# Side-chain replacements in a minibinder for yeast SMT3

The target is the ubiquitin-like protein SMT3: MSDENTPKPENKSDTHINLKVSDGTSEVFFKIKRSTPLKRLMDAFCKRQGKDSSSLRFLFDGHRVNPEDTPEDLDMEESDVIEAHREQVGGYIEFSCASGC

The starting design is a 91-residue minibinder: PNVSKEEIKNFFKKQYRENKDDPKKIAEELMKRFLPQYKSPEIQQQLYDQLLANVIIALDDIEHDEDEEKGLEEQAEVAADIIKLLFKKAN

Co-folded model of the target and the binder:
């Protein structure tokens, strides 16, 4: 029995946190430091899809997550979920002369 | 027979030094080396997505660390934990 189950670095809840990002179709978990800017998480999620982070917006607790925010800043808890939404909102409604004018 | 953390850490550091600007390459090599190929494309893609996402963050974190070698050691440890977790969940 040479297998030692001494997971001393695994559950240091004061340095790392597990978060999930969901776009409604799939979920990806990330293990990051509580001091890591969420920009890195957002960039990593977008990079998987081959898109810029500006093509998606990320919401936590119904509020837009700023790139400079960290899990510590937002007081996030273990296994919290961030929602990714497409940035396509509205379009030409007010100025409604996109092609006709 | 089980893959040790030290093997994963050493391989991650090697991949980092060879391909630090290509996280997709690093994730592919890690997956080929330490995770079995599954018949289900959905499971395979899911494992790759999880691994790639954490590799991207790891590389960025090393880049922003004042001590690159210490940061690389720390992130190699995190990567090893993730790979062992993925291997257990896949089996």
């Amino acid at each position: 029995m040479s297998d030692e189950n001494t997971p001393k670095p695994e559950n240091k809840s004061d340095t790392h946190i597990n978060l999930k990002v969901s776009d409604g179709t799939s979920e990806v978990f990330f293990k990051i430091k509580r001091s890591t800017p969420l920009k890195r998480l957002m960039d990593a999620f977008c990079k998987r899809q081959g898109k810029d982070s500006s093509s998606l917006r990320f919401l936590f607790d119904g509020h837009r997550v700023n790139p400079e925010d960290t899990p510590e800043d937002l007081d996030m808890e273990e296994s919290d979920v961030i929602e990714a939404h497409r940035e396509q909102v509205g379009g030409y409604i007010e100025f409604s002369c996109a092609s006709g004018c | 027979p089980n893959v040790s953390k030290e093997e994963i850490k050493n391989f991650f550091k090697k991949q980092y030094r060879e391909n630090k600007d290509d996280p997709k390459k690093i994730a592919e090599e890690l997956m080929k080396r330490f995770l079995p190929q599954y018949k289900s494309p959905e499971i395979q893609q899911q494992l790759y997505d999880q691994l790639l996402a954490n590799v991207i963050i790891a590389l960025d974190d090393i880049e922003h660390d004042e001590d690159e070698e210490k940061g690389l050691e720390e992130q190699a440890e995190v990567a090893a934990d993730i790979i062992k977790l993925l291997f257990k969940k896949a089996n």

The site on SMT3 combines a strand, Glu27 to Lys33, with a helix carrying Arg40, Leu41, Ala44, Lys47 and Arg48. Together they form a hydrophobic groove rimmed with positive charge. The binder lays its third helix along this groove, with support from its fourth.

All structures and effects on binding described here are computed with a model, not measured. Each variant is built on and compared with the template, the best design so far.

1. N54H replaces the binder's Asn54, which hydrogen-bonds to the backbone of target Phe29 and Lys31. Computed binding falls sharply. The model cannot place this variant reliably, perhaps because a bulkier ring cannot meet the strand as the small amide does.

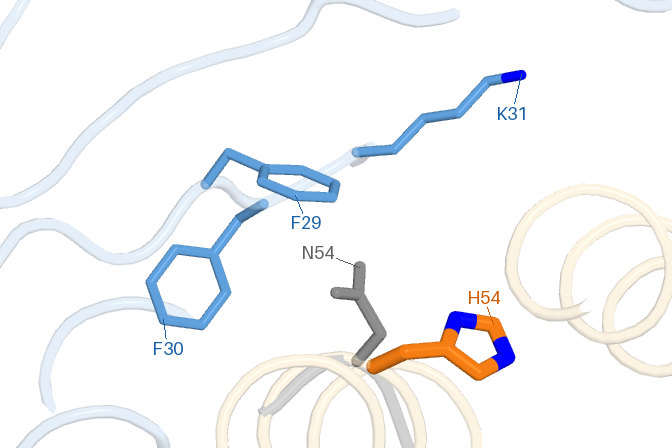
N54H laid onto the template's pose, with the old side chain in gray, the new one in orange and target Phe29, Phe30 and Lys31 in blue. Dashes in these pictures mark polar contacts in a single prediction; the text follows the consensus of the predictions, so the two can differ.

2. I56L alters a residue resting against Ala44 and Lys47 on the target helix. Predicted affinity is essentially unchanged, and the template stays. Leucine touches Lys47 but not Ala44, which suggests that the latter contact is dispensable here.

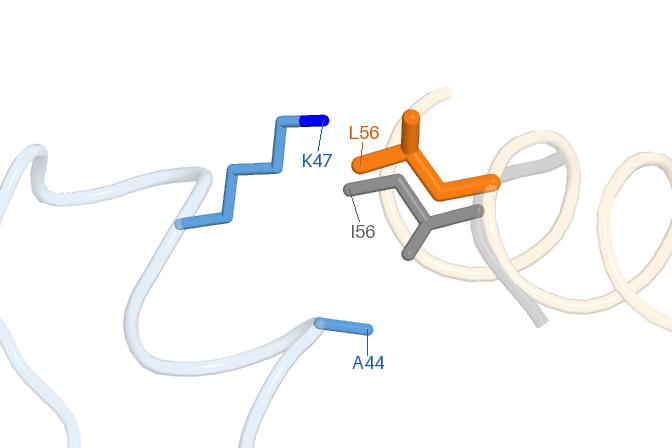
I56L beside target Ala44 and Lys47.

3. Q50I+A53I changes Gln50, which touches target Val28 and Phe29 and hydrogen-bonds to the backbone of Glu27 and Phe29, and Ala53, which sits against target Phe30. The pair underperforms in silico. No dependable pose emerges. Isoleucine's side chain cannot make those hydrogen bonds and may crowd position 53, so either replacement could be responsible.

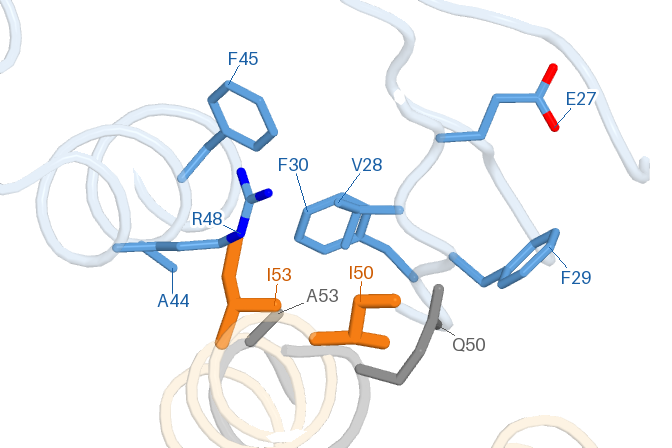
Q50I+A53I with the target strand from Glu27 to Phe30 and nearby Ala44, Phe45 and Arg48.

4. N54V+I57S replaces the strand-binding Asn54 together with Ile57, which lies among target Phe30, Ile32, Arg40, Leu41 and Ala44. This is expected to reduce affinity greatly. The binder's placement becomes uncertain, plausibly because it gives up both backbone hydrogen bonds and hydrophobic bulk in the groove.

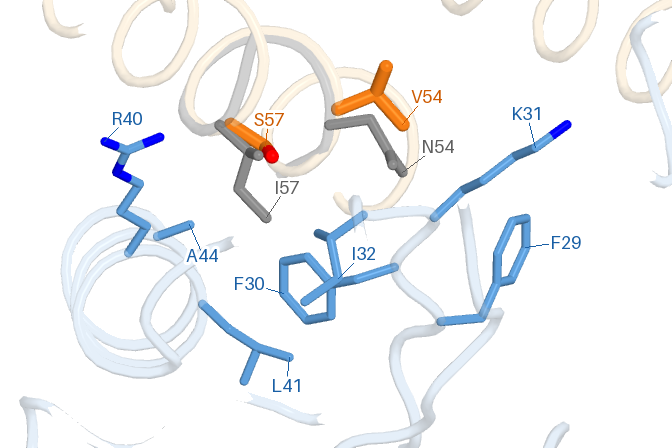
N54V+I57S laid onto the template's pose, near target Phe29 to Ile32, Arg40, Leu41 and Ala44.

5. I57F puts an aromatic ring in place of that same groove-facing isoleucine. Computed binding rises sharply, and this variant becomes the template. Phe57 touches the same target residues, probably filling the pocket more completely. Elsewhere, binder Ile82 reaches target Phe29, while binder Asn54 loses its hydrogen bond to target Lys31.

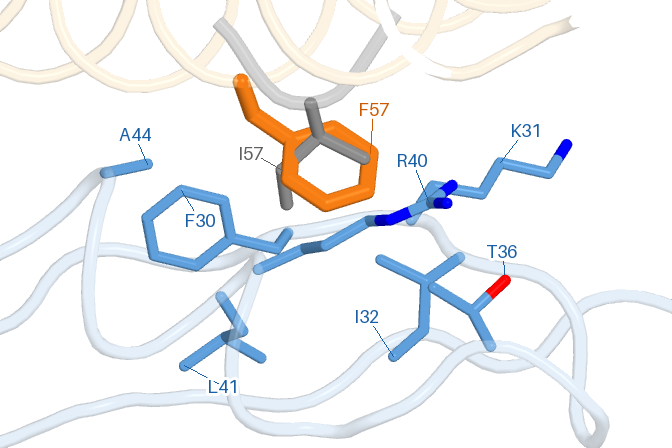
I57F among target Phe30, Ile32, Thr36, Arg40, Leu41 and Ala44.

6. F57M exchanges the ring in that pocket for a flexible chain. The variant underperforms in silico, so Phe57 stays. Methionine keeps the same neighbors, and contacts alone do not explain the drop. A flat, rigid ring may simply fit more snugly.

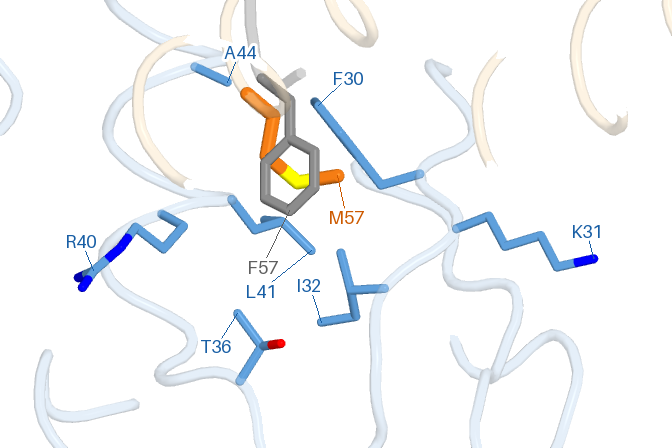
F57M surrounded by target Phe30, Ile32, Arg40, Leu41 and Ala44.

7. H64E makes an acid of a histidine that leans on target Arg40. Computed binding holds level, and the replacement is not kept. Glu64 adds a salt bridge to Arg40, which may be worth little because binder Asp60 already pairs with that arginine.

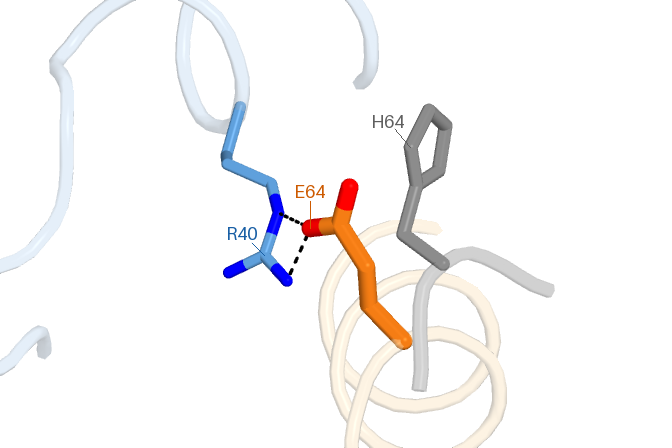
H64E next to target Arg40.

8. Q45Y+Q50N changes Gln45, which has no lasting target contact, and Gln50, which now touches target Val28 and Phe29 and hydrogen-bonds to the Phe29 backbone. The pair is expected to enhance affinity and is carried forward. Asn50 keeps those interactions with a shorter side chain, while Tyr45 finds no steady partner. Nearby packing shifts: binder Asn54 and Ile82 meet target Phe30 as binder Phe57 leaves it, and binder Asp81 settles against target Lys31. The binder may sit better overall, but neither replacement can be credited alone.

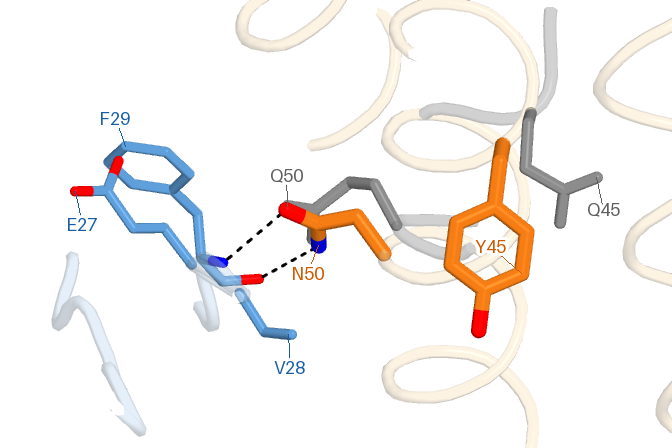
Q45Y+Q50N with target Glu27, Val28 and Phe29.

9. E74Q neutralizes a fourth-helix glutamate that forms a salt bridge with target Lys33. Predicted affinity hardly moves, leaving the template as it is. Gln74 only grazes the lysine, so this bridge seems to contribute little.

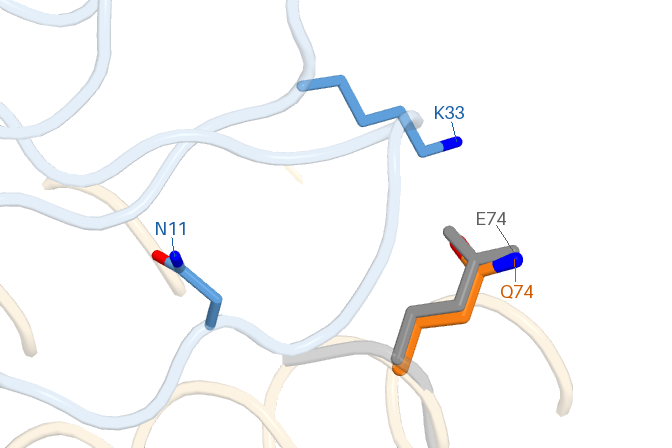
E74Q near target Asn11 and Lys33.

10. N54L+I56M replaces Asn54, which bonds to the target's Phe29 backbone and touches Phe30, and Ile56, which lies against target Ala44, Lys47 and Arg48. Computed binding goes down. Leu54 makes no stable contact, and Met56 loses Ala44. Since losing Ala44 was harmless in variant 2, the missing amide is the likelier cause.

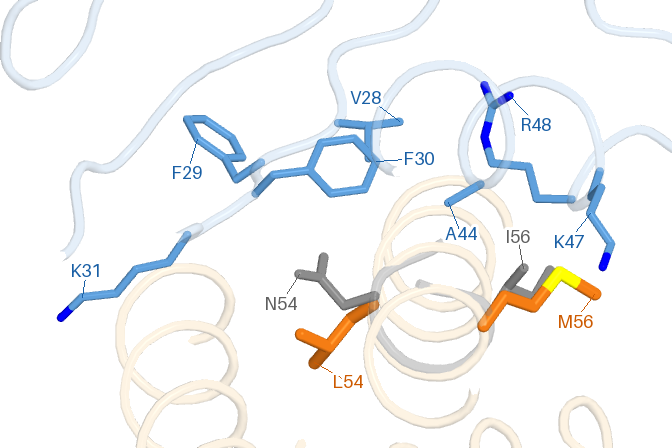
N54L+I56M with target Val28 to Lys31, Ala44, Lys47 and Arg48.

11. E74S swaps the acidic partner of target Lys33 for a small polar residue. The variant ties with the template in silico and is set aside. Ser74 loses the salt bridge and merely brushes target His16, further evidence that this charge pair is optional.

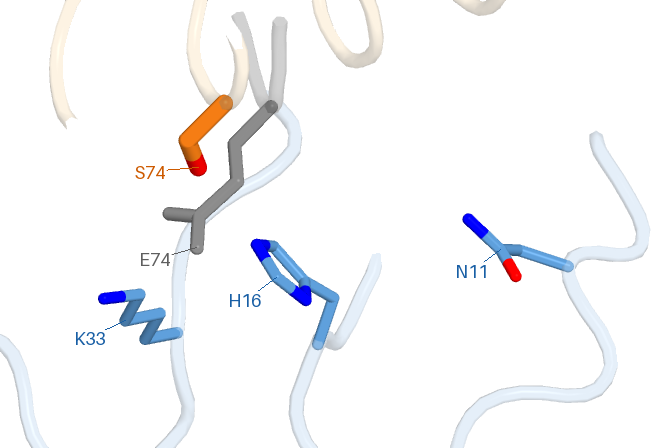
E74S with target Asn11, His16 and Lys33.

12. F57W enlarges the ring that currently contacts target Ile32, Thr36, Arg40, Leu41 and Ala44. The replacement is expected to reduce affinity. Trp57 gains target Phe30 but loses Ala44, and the binder's contacts along the strand rearrange. Tryptophan is probably too large to sit as phenylalanine does.

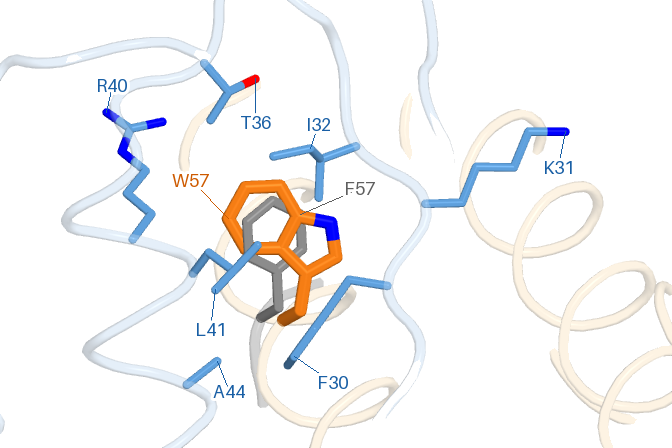
F57W amid target Phe30, Ile32, Thr36, Arg40, Leu41 and Ala44.

13. A53T+I56L alters Ala53, which touches target Phe30 and Arg48, along with Ile56 on the target helix. This combination underperforms in silico. Thr53 adds contacts with target Val28 and Ala44, Leu56 loses Ala44, and binder Tyr45 hydrogen-bonds to target Arg48. I56L alone was neutral on an earlier template, so suspicion falls on threonine, whose branched side chain may crowd a tight spot.

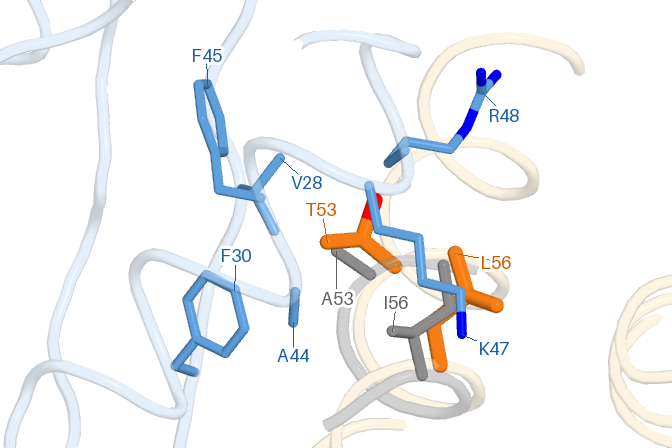
A53T+I56L against target Val28, Phe30, Ala44, Phe45, Lys47 and Arg48.

14. N54F+D81E changes the asparagine bonded to the target's Phe29 backbone and lengthens Asp81, the salt-bridge partner of target Lys31. Computed binding drops steeply. The model finds no trustworthy arrangement for the complex. A large ring clashing with the strand would fit the other results at position 54, though D81E may contribute.

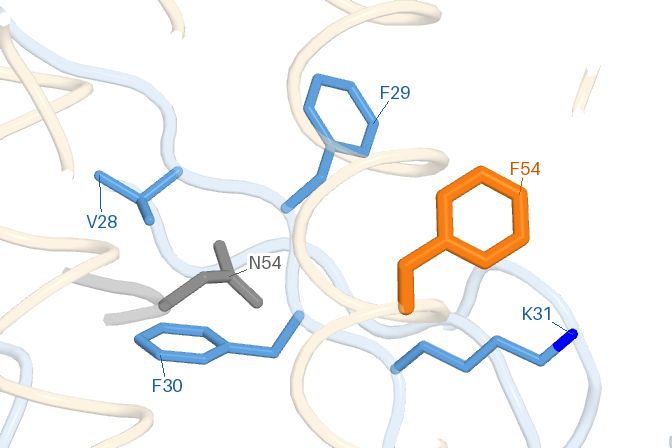
N54F laid onto the template's pose beside target Val28 to Lys31.

15. I56Y brings an aromatic side chain to the position facing target Ala44, Lys47 and Arg48. No clear change in affinity is expected, and Ile56 remains. Tyrosine keeps the same partners, suggesting an open rim with room for bulk but little reward for it.

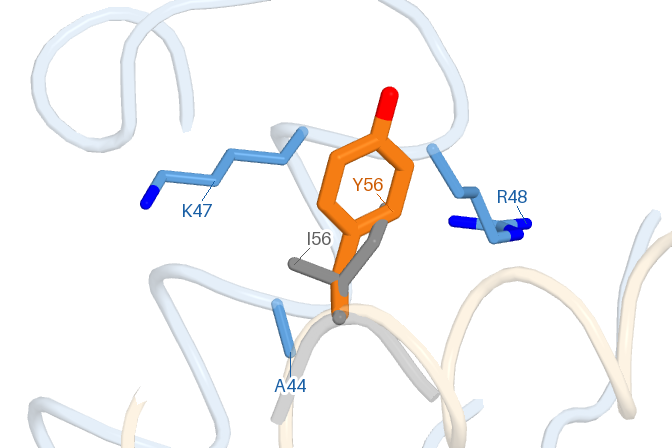
I56Y alongside target Ala44, Lys47 and Arg48.

16. Q46F+D61M replaces Gln46, which has no regular target partner, and Asp61, which forms a salt bridge with target Arg40. The variant outperforms the template in silico and takes its place. Phe46 lies against target Phe29, Met61 rests on target Thr36 and Arg40, and binder Phe57 trades target Thr36 for Phe30. Extra hydrophobic contact at both ends of the groove may outweigh the lost bridge, although each replacement's share is unknown.

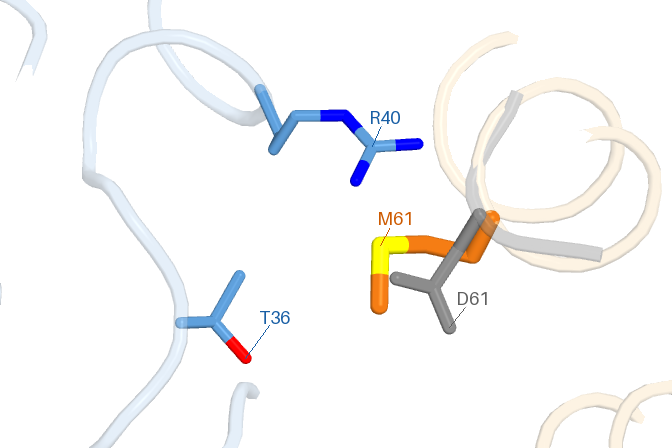
D61M beside target Thr36 and Arg40.

17. A53D+F57V puts a charge in place of the alanine next to target Phe30 and Arg48, and shrinks the pocket residue Phe57. A large loss of affinity is predicted. Asp53 gains a salt bridge to Arg48, but Val57 no longer reaches target Ile32, Leu41 or Ala44. An underfilled pocket and a partly buried charge could both be costly.

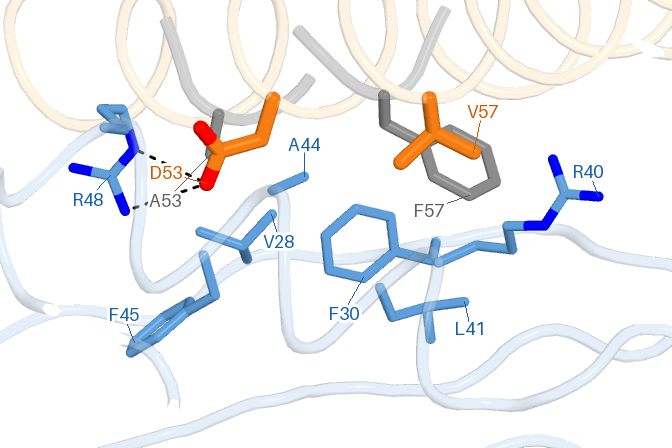
A53D+F57V with target Val28, Phe30, Arg40, Leu41, Ala44 and Arg48.

18. I56W+D81Y places large rings at Ile56, on the target helix, and Asp81, paired with target Lys31. Computed binding stays about the same, so neither is adopted. Trp56 touches target Ala44 and Lys47 but not Arg48. Tyr81 gives up the salt bridge, still touches Lys31 and hydrogen-bonds to target Asn18, so gains and losses may cancel.

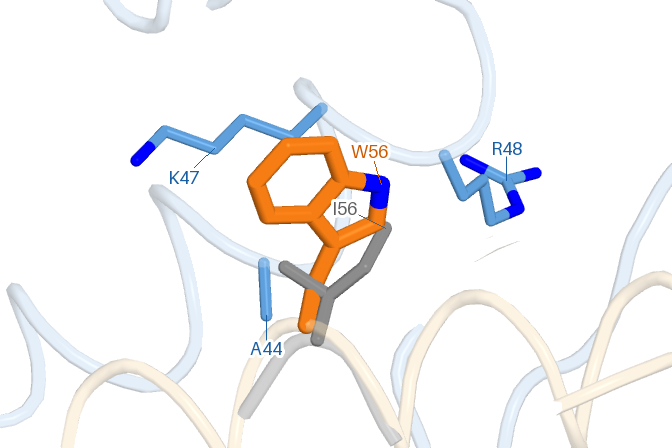
I56W near target Ala44, Lys47 and Arg48.

19. E42K reverses the charge of a third-helix residue with no persistent target contact. The variant matches the template in silico and is not retained. Lys42 also finds no partner, and is presumably too distant for its charge to matter.

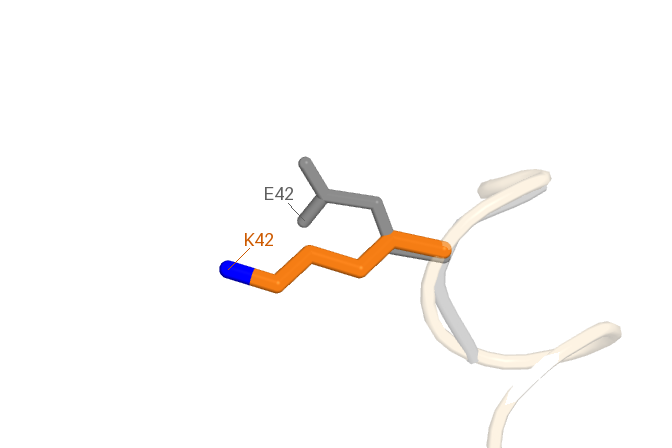
E42K, with no target residue close enough to be drawn.

The best design is variant 16, which carries Q45Y+Q46F+Q50N+I57F+D61M and far outperforms the start in silico. Its sequence is: PNVSKEEIKNFFKKQYRENKDDPKKIAEELMKRFLPQYKSPEIQYFLYDNLLANVIFALDMIEHDEDEEKGLEEQAEVAADIIKLLFKKAN

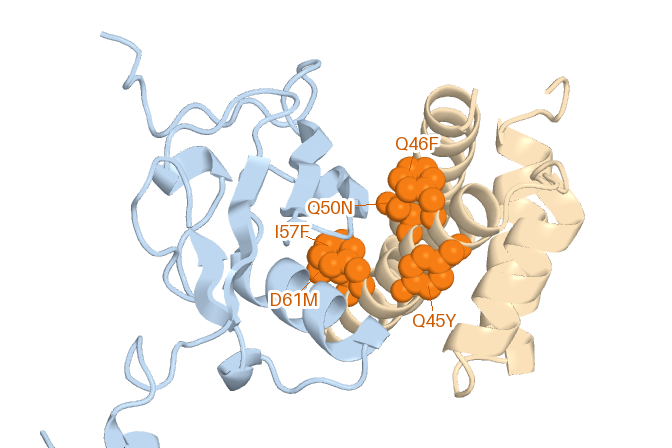
The final complex, with the target in pale blue, the binder in pale orange and side chains that differ from the start as orange spheres.

Against SMT3, the predictions favor a well-fitted hydrophobic anchor above all. Phenylalanine at binder position 57 suits the pocket formed by target Phe30, Ile32, Arg40, Leu41 and Ala44 better than isoleucine, methionine or tryptophan. They also favor small amides at binder positions 50 and 54 to hydrogen-bond with the target strand's backbone, and alanine at 53. Hydrophobic residues at 46 and 61, tested only together, extend the interface over target Phe29 and Thr36.

The rim appears more forgiving. Binder Asp49, Asp60 and Asp81 pair with target Arg48, Arg40 and Lys31 in the final model, but adding a salt bridge at 64 or removing one at 74 barely alters computed binding, and position 56 accepts varied hydrophobic side chains. The predictions argue against replacing Asn54, enlarging Ala53 or shrinking the anchor at 57, though much of that evidence comes from paired replacements.